# Fitting a minibinder to the loops of a MaoC-like protein

A phenylalanine beside a methionine forms an oily patch on a surface loop of the target, a MaoC-like domain-containing protein from Bacillales. A second loop nearby carries a lysine and two arginines, so the site combines nonpolar surface with positive charge.

Target sequence: MIKVKYNEFQVGQTFEAEPVTITKEDIMEFALKYDPQFMHINEKKARDGMFGDIIASGMHTLSATWNSWVQLGIFGDDVIAGVGIEKVKFRRPVFPNDCLSVKIEVIDMEQRKPDCGAITLYLSTYNPKKELVLEAEVTGLIQV

Starting minibinder, 64 residues: MKRFDTKEEYKEFLYDLMDFMQELQDNAEDDPDAEYLYSFAINGHKDSKSGQWILSWTISRRRR

Structure prediction before any mutation:
């Protein structure tokens, strides 16, 4: 874990998270609770569906992407609160057992108070073929 | 609407269509002077009777 203080960040700074694998079991568990559409939970219907197999919910991919950033511990305990998520795009399907690569870039910083600053991260997630499957901008408040 | 005899031909067209539509949407969203924004819907499946893959789509636009 390598924590970074607010004043140590620079716009354009990048991080690469550990790869994340989304198993079929993970897909089923998430979707049964949060997104029970047939393409996520019904293998028979999904086989004849738009992508020809079970696919992960886009919300699952977003959550897994965010988790891989959190696991880096870059903000550590300096995190105050989330501000928002913007420009979420689901570019391509995520299939069972895809090993996803996550990249994070600092795209904006704004110190709001002497002890509080906002950092906006661009998150991008790629499938094994190096194709973009998800991108989003997440803004959080951290201690200065 | 388009029909395909093989899954491979269907998938190739599907992903090309998705790339085109996403680029169209991105270009409009990224240009603050763009007159129109776009939305689209894509539906696809394998027809059990014919064995063909069927793809249909719509593109809608609205003034920014």
């Amino acid at each position: 874990m390598i924590k970074v203080k607010y004043n140590e960040f620079q716009v354009g700074q990048t991080f690469e998270a550990e790869p994340v694998t989304i198993t079929k079991e993970d897909i089923m568990e998430f979707a049964l609770k949060y997104d029970p559409q047939f393409m996520h939970i019904n293998e028979k219907k999904a086989r004849d569906g738009m992508f020809g197999d079970i696919i992960a919910s886009g919300m699952h991919t977003l959550s897994a992407t965010w988790n891989s950033w959190v696991q880096l511990g870059i903000f550590g305990d300096d995190v105050i609160a989330g501000v928002g998520i913007e420009k979420v795009k689901f570019r391509r399907p995520v299939f069972p057992n895809d090993c996803l690569s996550v990249k994070i870039e600092v795209i904006d910083m704004e110190q709001r108070k002497p002890d509080c600053g906002a950092i906006t991260l661009y998150l991008s997630t790629y499938n094994p073929k190096k194709e973009l499957v998800l991108e989003a901008e997440v803004t959080g408040l951290i201690q200065v | 609407m388009k029909r395909f005899d093989t899954k491979e031909e269907y998938k190739e067209f599907l992903y090309d269509l998705m790339d085109f539509m996403q680029e169209l949407q991105d270009n409009a969203e990224d240009d603050p002077d763009a007159e129109y924004l776009y939305s689209f819907a894509i539906n696809g499946h394998k027809d059990s009777k014919s064995g063909q893959w069927i793809l249909s789509w719509t593109i809608s636009r609205r003034r920014r």

At the start, the binder's first helix ran from target M50 and F51 to target K89, R91 and R92, while its second and third strands met target D48 and M50. A script made each candidate by replacing residues in the current lead, the best design up to that point. All structures and outcomes here are computed predictions rather than measurements.

## 1. Y15K

Y15K was predicted to weaken binding greatly. In the binder's first helix, Y15 had rested against target F51, R92 and P93, and with lysine there the binder could not be placed reliably. Losing the ring and bringing a positive charge near R92 may both have hurt. The starting design remained the current lead.

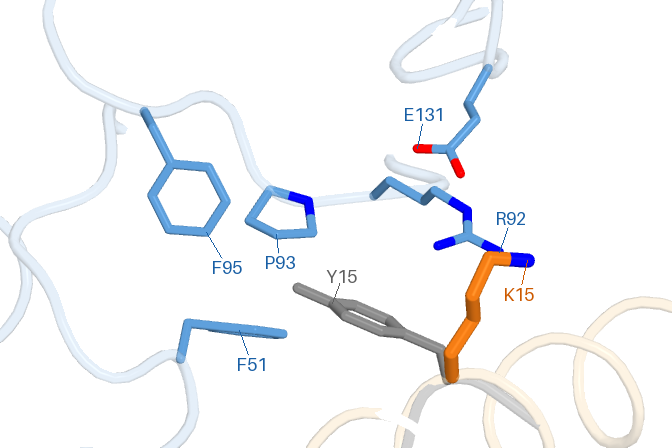
Y15K overlaid on the earlier pose, with the old side chain gray, the new one orange and target residues, including F51, R92 and P93, blue. In every panel, a dashed line is a polar contact in that particular model; the text counts only contacts that most of the models share.

## 2. Q22E/E29Y

The Q22E/E29Y variant was expected to bind more weakly than the current lead. Farther along the helix, Q22 had lain against target R91 and hydrogen-bonded to its backbone, whereas E22 formed salt bridges with R91 and R92. Binder E29 had paired with target K89, but Y29 found no lasting partner. The new bridges apparently did not repay these losses.

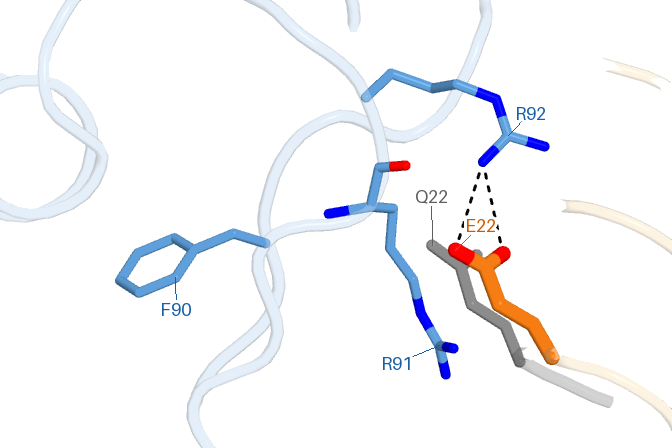
Q22E beside target F90, R91 and R92.

## 3. Q22F/D26Y

Modeling suggested that, upon Q22F/D26Y, the binder lost much of its affinity. The replacements removed Q22's hydrogen-bonding amide and the acid of binder D26, which had bridged target K89 and R91. No dependable pose emerged, and neither change could be blamed alone.

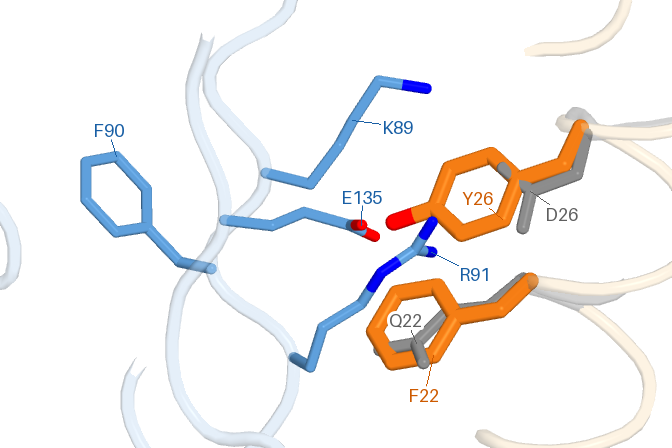
Q22F/D26Y overlaid on the earlier pose near target K89, F90 and R91.

## 4. L14W/Q22Y

After L14W/Q22Y, the binder showed a large loss in predicted affinity. Helix residue L14 had nestled against target M50 and F51, and Q22 against target R91. Two larger rings may have been hard to accommodate together, but the pose was too uncertain to tell.

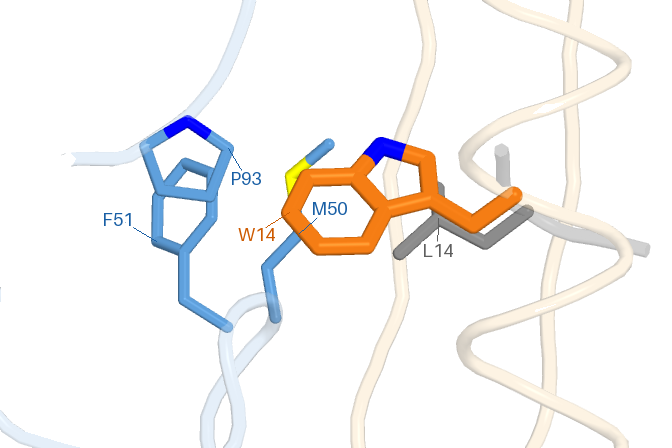
L14W beside target M50, F51 and P93.

## 5. Y15D/I42M

The Y15D/I42M replacement sharply reduced computed affinity. On the binder's second strand, M42 touched target M50 as isoleucine had. D15 exchanged tyrosine's contacts with target F51, R92 and P93 for a salt bridge to R92, which binder M18 now also touched. The lost ring seemed the likelier cause, although the two changes were not separated.

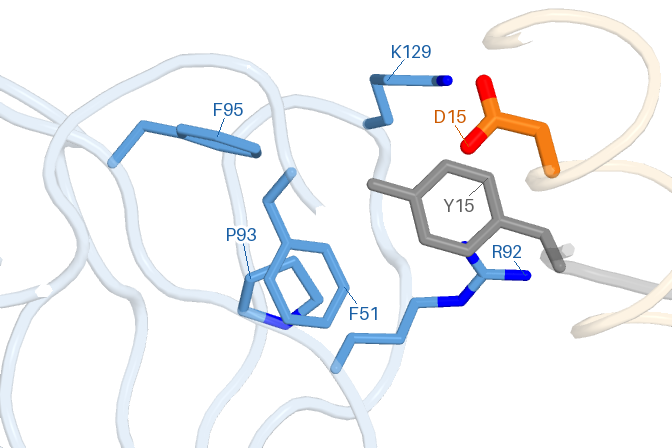
Y15D among target F51, R92 and P93.

## 6. D26N

D26N greatly weakened modeled binding. Asparagine has nearly the shape of aspartate but no charge, so the salt bridges to target K89 and R91 gave way to a hydrogen bond and packing with K89 alone. Binder E29 also lost its bridge to K89. This suggested that the negative charge itself mattered at position 26.

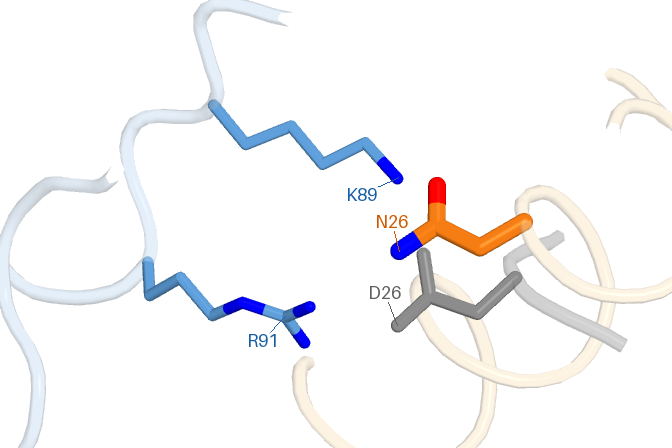
D26N facing target K89 and R91.

## 7. W53R

The W53R variant was expected to bind far more weakly than the current lead. On the binder's third strand, W53 had leaned on target D48. Arginine might in principle pair with that acid, yet no credible arrangement was found. The broad, rigid indole probably gave support that a flexible charged chain could not.

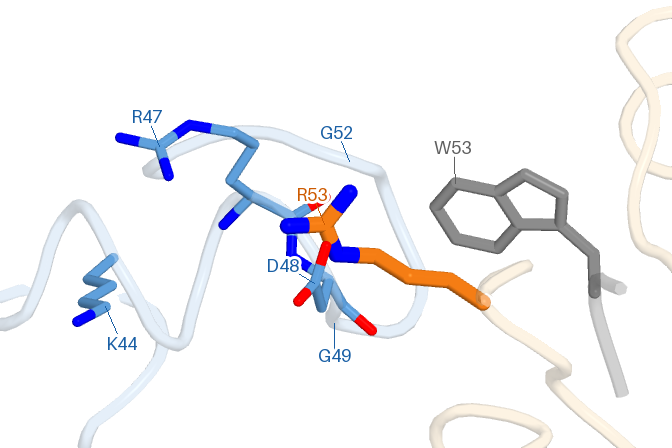
W53R overlaid on the earlier pose near target R47, D48 and G49.

## 8. L14K

Modeling suggested that L14K cost the binder much of its affinity. Leucine had touched both target M50 and F51, while the lysine variant had no well-defined placement. Burying a charge against those nonpolar side chains would presumably be costly, since it must shed water to get there.

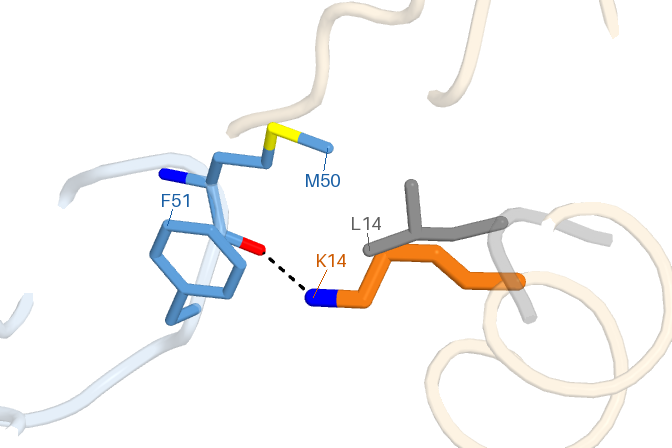
L14K next to target M50 and F51.

## 9. D26Y/E29N

After D26Y/E29N, predicted affinity fell far below that of the current lead. Y26 lay against target K89 and R91 and hydrogen-bonded to the F90 backbone, while N29 made no stable contact. Elsewhere, binder Q22 gained a hydrogen bond to the same backbone and binder D30 paired with K89, but W53 left target D48. The added contacts apparently could not replace the salt bridges of the two original acids.

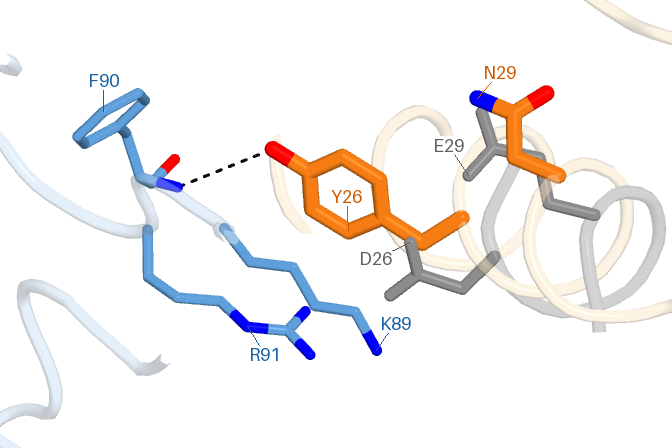
D26Y/E29N near target K89, F90 and R91, with the old binder overlaid on the new pose.

## 10. Y15E

The Y15E replacement strongly reduced predicted affinity. Glutamate could have complemented target R92, but the binder's position became uncertain. With a base and two acids now faring poorly here, the likely common cause was the loss of tyrosine's packing against target F51 and its neighbors. The starting design was still the current lead.

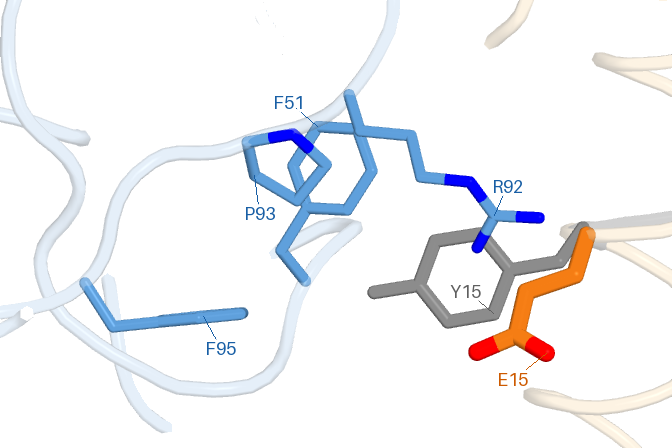
Y15E overlaid on the earlier pose beside target F51, R92 and P93.

## 11. K11Y/Q22W

K11Y/Q22W was predicted to improve binding. In the first helix, K11 had only grazed target F51, whereas Y11 packed against it and hydrogen-bonded to the backbone of target G52. W22 kept glutamine's contacts with target R91, including the backbone hydrogen bond, and also reached K89. Binder M18 gained contact with target R92, while binder Y10 stopped packing against M50.

Tryptophan offers both a hydrogen-bond donor and a flat face suited to long basic side chains, which may explain its fit, though either replacement could have driven the gain. This candidate became the current lead.

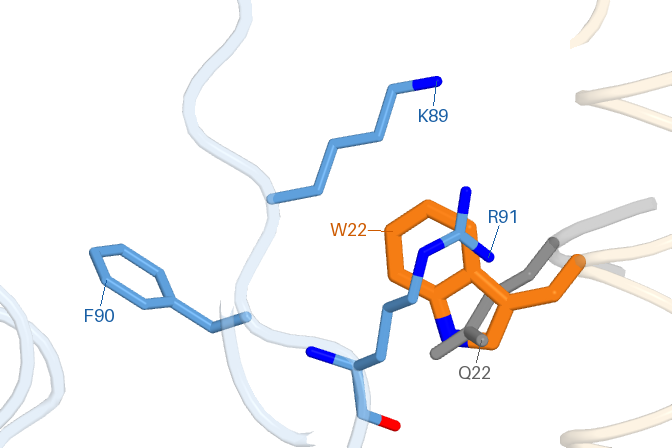
Q22W against target K89, F90 and R91.

## 12. Y15E

Made from the new lead, the Y15E variant was expected to show weaker binding. Y15 had contacted target F51. E15 instead formed a salt bridge with target K129 but sat near the like charge of target E131, and binder Y11 lost its hydrogen bond to G52. Again, an ion pair seemed a poor exchange for the ring, and tyrosine stayed.

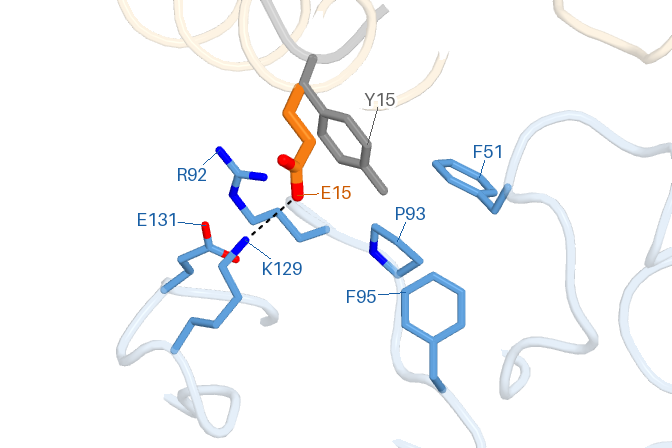
Y15E with target F51, R92, K129 and E131.

## 13. Y11F

Modeling suggested that, upon Y11F, the binder gained affinity. Removing the hydroxyl ended the hydrogen bond to the target G52 backbone while preserving contact with F51. The contacts alone did not explain the gain, though the hydroxyl may have cost more to strip of water than its bond returned. This candidate, carrying F11 and W22, became the current lead.

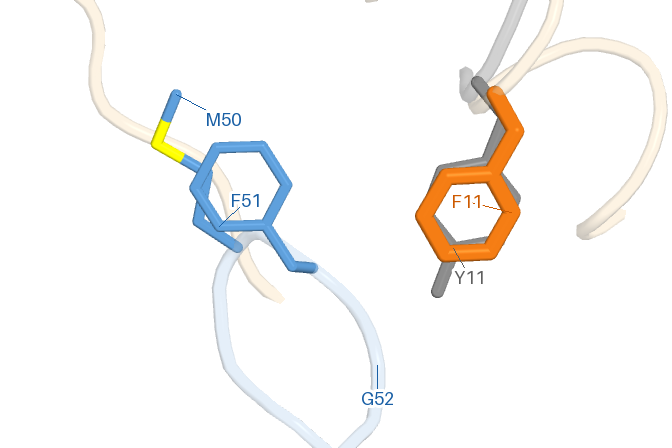
Y11F beside target M50, F51 and G52.

## 14. Y10R/F11K

After Y10R/F11K, the binder showed a steep loss in computed affinity. Helix residue Y10 had hydrogen-bonded to the target M50 backbone, whereas R10 bonded to that of G49 and lay against M50. K11 lost phenylalanine's hold on target F51. Binder K7 gained a hydrogen bond to the target R47 backbone, and Y15 parted from P93. The polar additions probably failed to offset the lost aromatic packing.

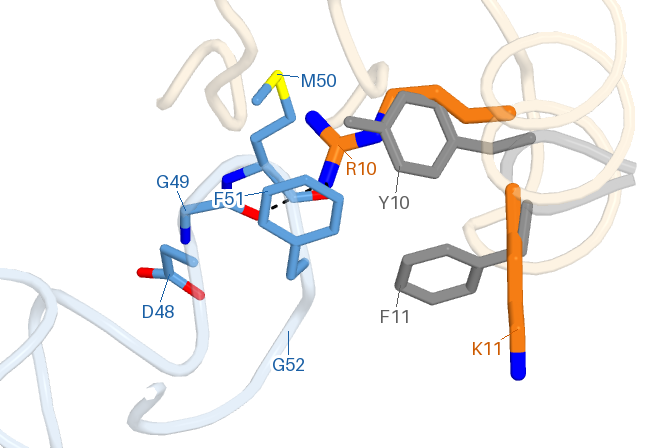
Y10R/F11K along target G49, M50 and F51.

## 15. L14F/E29L

The L14F/E29L replacement greatly reduced modeled affinity. F14 still touched target M50 and F51, and binder F11 reached G52, but binder Y15 and M18 both lost F51, as though the larger ring had crowded them out. L29 also forfeited the salt bridge to target K89, so either end of the interface could have been responsible.

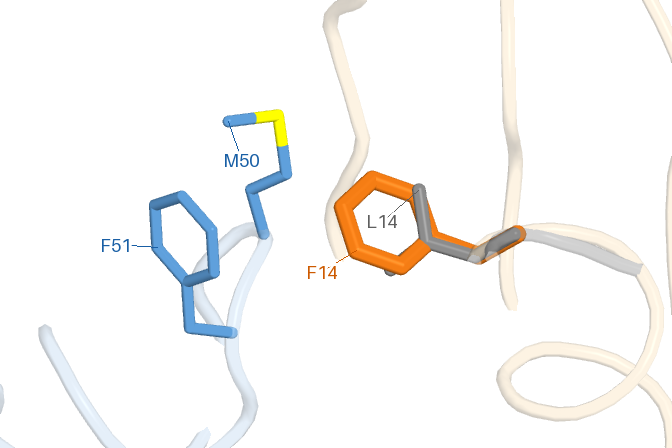
L14F against target M50 and F51.

## 16. M18W/D19Y

M18W/D19Y was predicted to weaken binding severely. In the middle of the helix, W18 kept methionine's contact with target F51, adding M50 and a hydrogen bond to the R91 backbone. Y19 merely rested on target R92, where aspartate had formed a salt bridge, and binder E29 lost its bridge to K89. The lost charge pairs may have outweighed the extra packing.

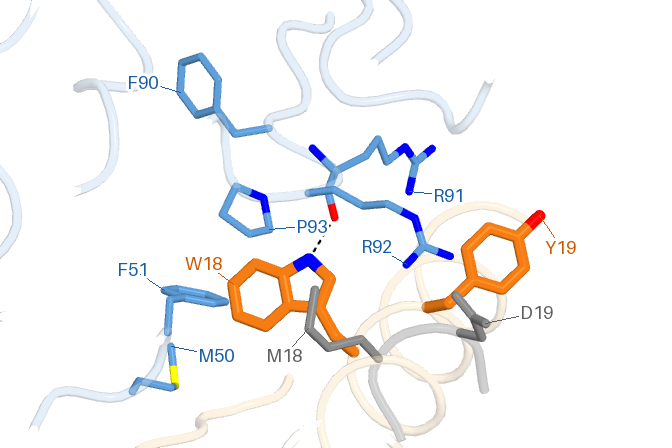
M18W/D19Y among target M50, F51, R91 and R92.

## 17. Y15S

The Y15S variant was expected to bind less well than the current lead. Serine hydrogen-bonded to target R92 through both its backbone and its side chain, but gave up tyrosine's contacts with F51 and P93. Because serine is uncharged, this strengthened the inference that the ring itself mattered.

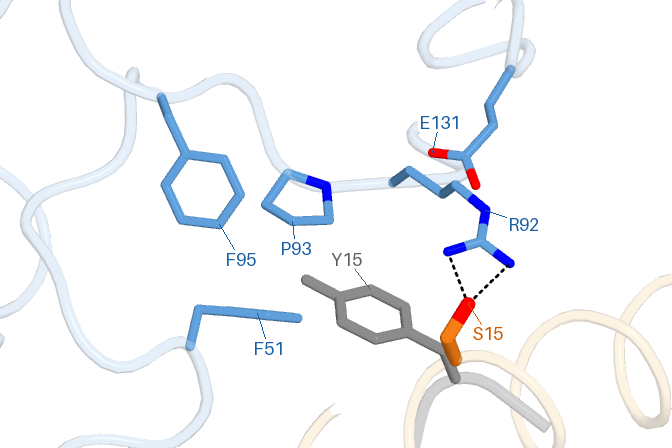
Y15S near target F51, R92 and P93.

## 18. L14Q

Modeling suggested that the binder lost affinity upon L14Q. Glutamine retained leucine's contacts with target M50 and F51 and added a hydrogen bond to the M50 backbone. However, binder Y15 left F51 and P93 to pack and hydrogen-bond with target E131. A polar residue here seemed to unsettle the surrounding nonpolar cluster.

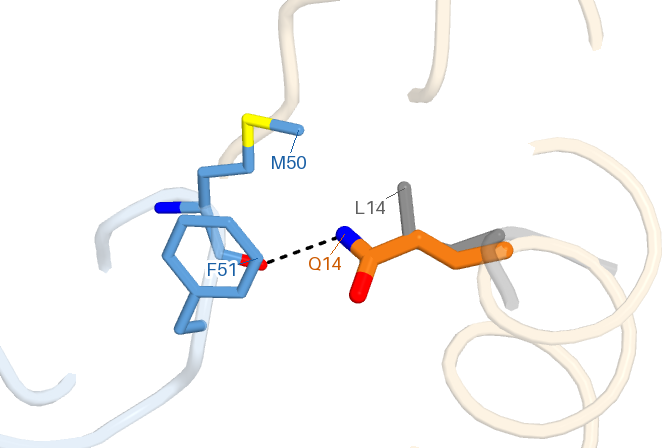
L14Q beside target M50 and F51.

## 19. G44E

After G44E, predicted affinity dropped far below that of the current lead. On the binder's second strand, G44 had shared a main-chain hydrogen bond with target M50. The variant yielded no trustworthy pose, perhaps because so close an approach left no room for a charged side chain.

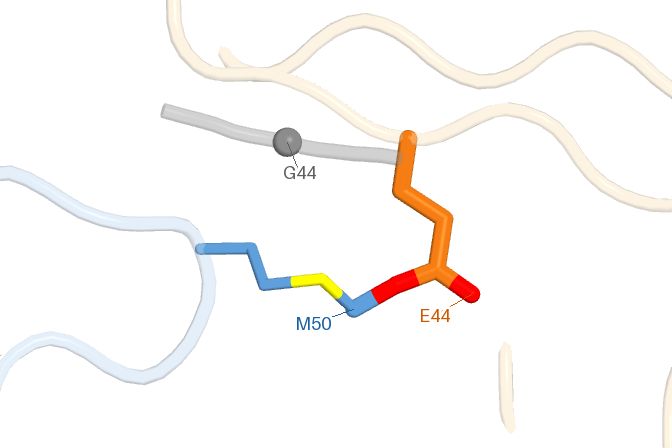
G44E next to target M50.

## The final design

Candidate 13 was the best overall, differing from the start by K11F/Q22W. Its interface was modeled with confidence, and it was predicted to bind far better than the starting design.

Final sequence: MKRFDTKEEYFEFLYDLMDFMWELQDNAEDDPDAEYLYSFAINGHKDSKSGQWILSWTISRRRR

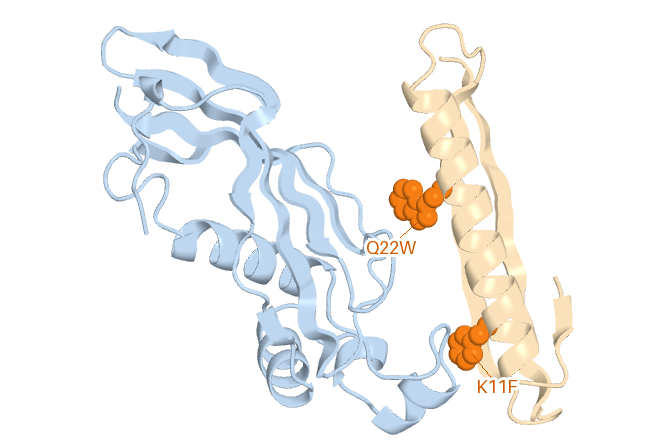
The final complex, with the target pale blue, the binder pale orange and the K11F/Q22W side chains as orange spheres.

## What this target wants from a binder

Around target M50, F51 and P93, the predictions favored a largely nonpolar helix face: phenylalanine at binder position 11, leucine at 14, tyrosine at 15 and methionine at 18. Opposite target K89, R91 and R92, they favored tryptophan at 22 and acids at 19, 26 and 29. The case for charge was clearest at 26, since 19, 22 and 29, like 18, were changed only in pairs. Along target D48 to M50, they favored keeping the small G44 and the broad W53, with binder Y10, I42 and K46 completing the contacts.

The predictions argued against charged or small polar residues at 14 and 15, against removing the helix's acids, and against charges at 44 or 53. More tentatively, they also disfavored large rings at 14. A new hydrogen bond or salt bridge did not appear worth the loss of existing packing against target F51.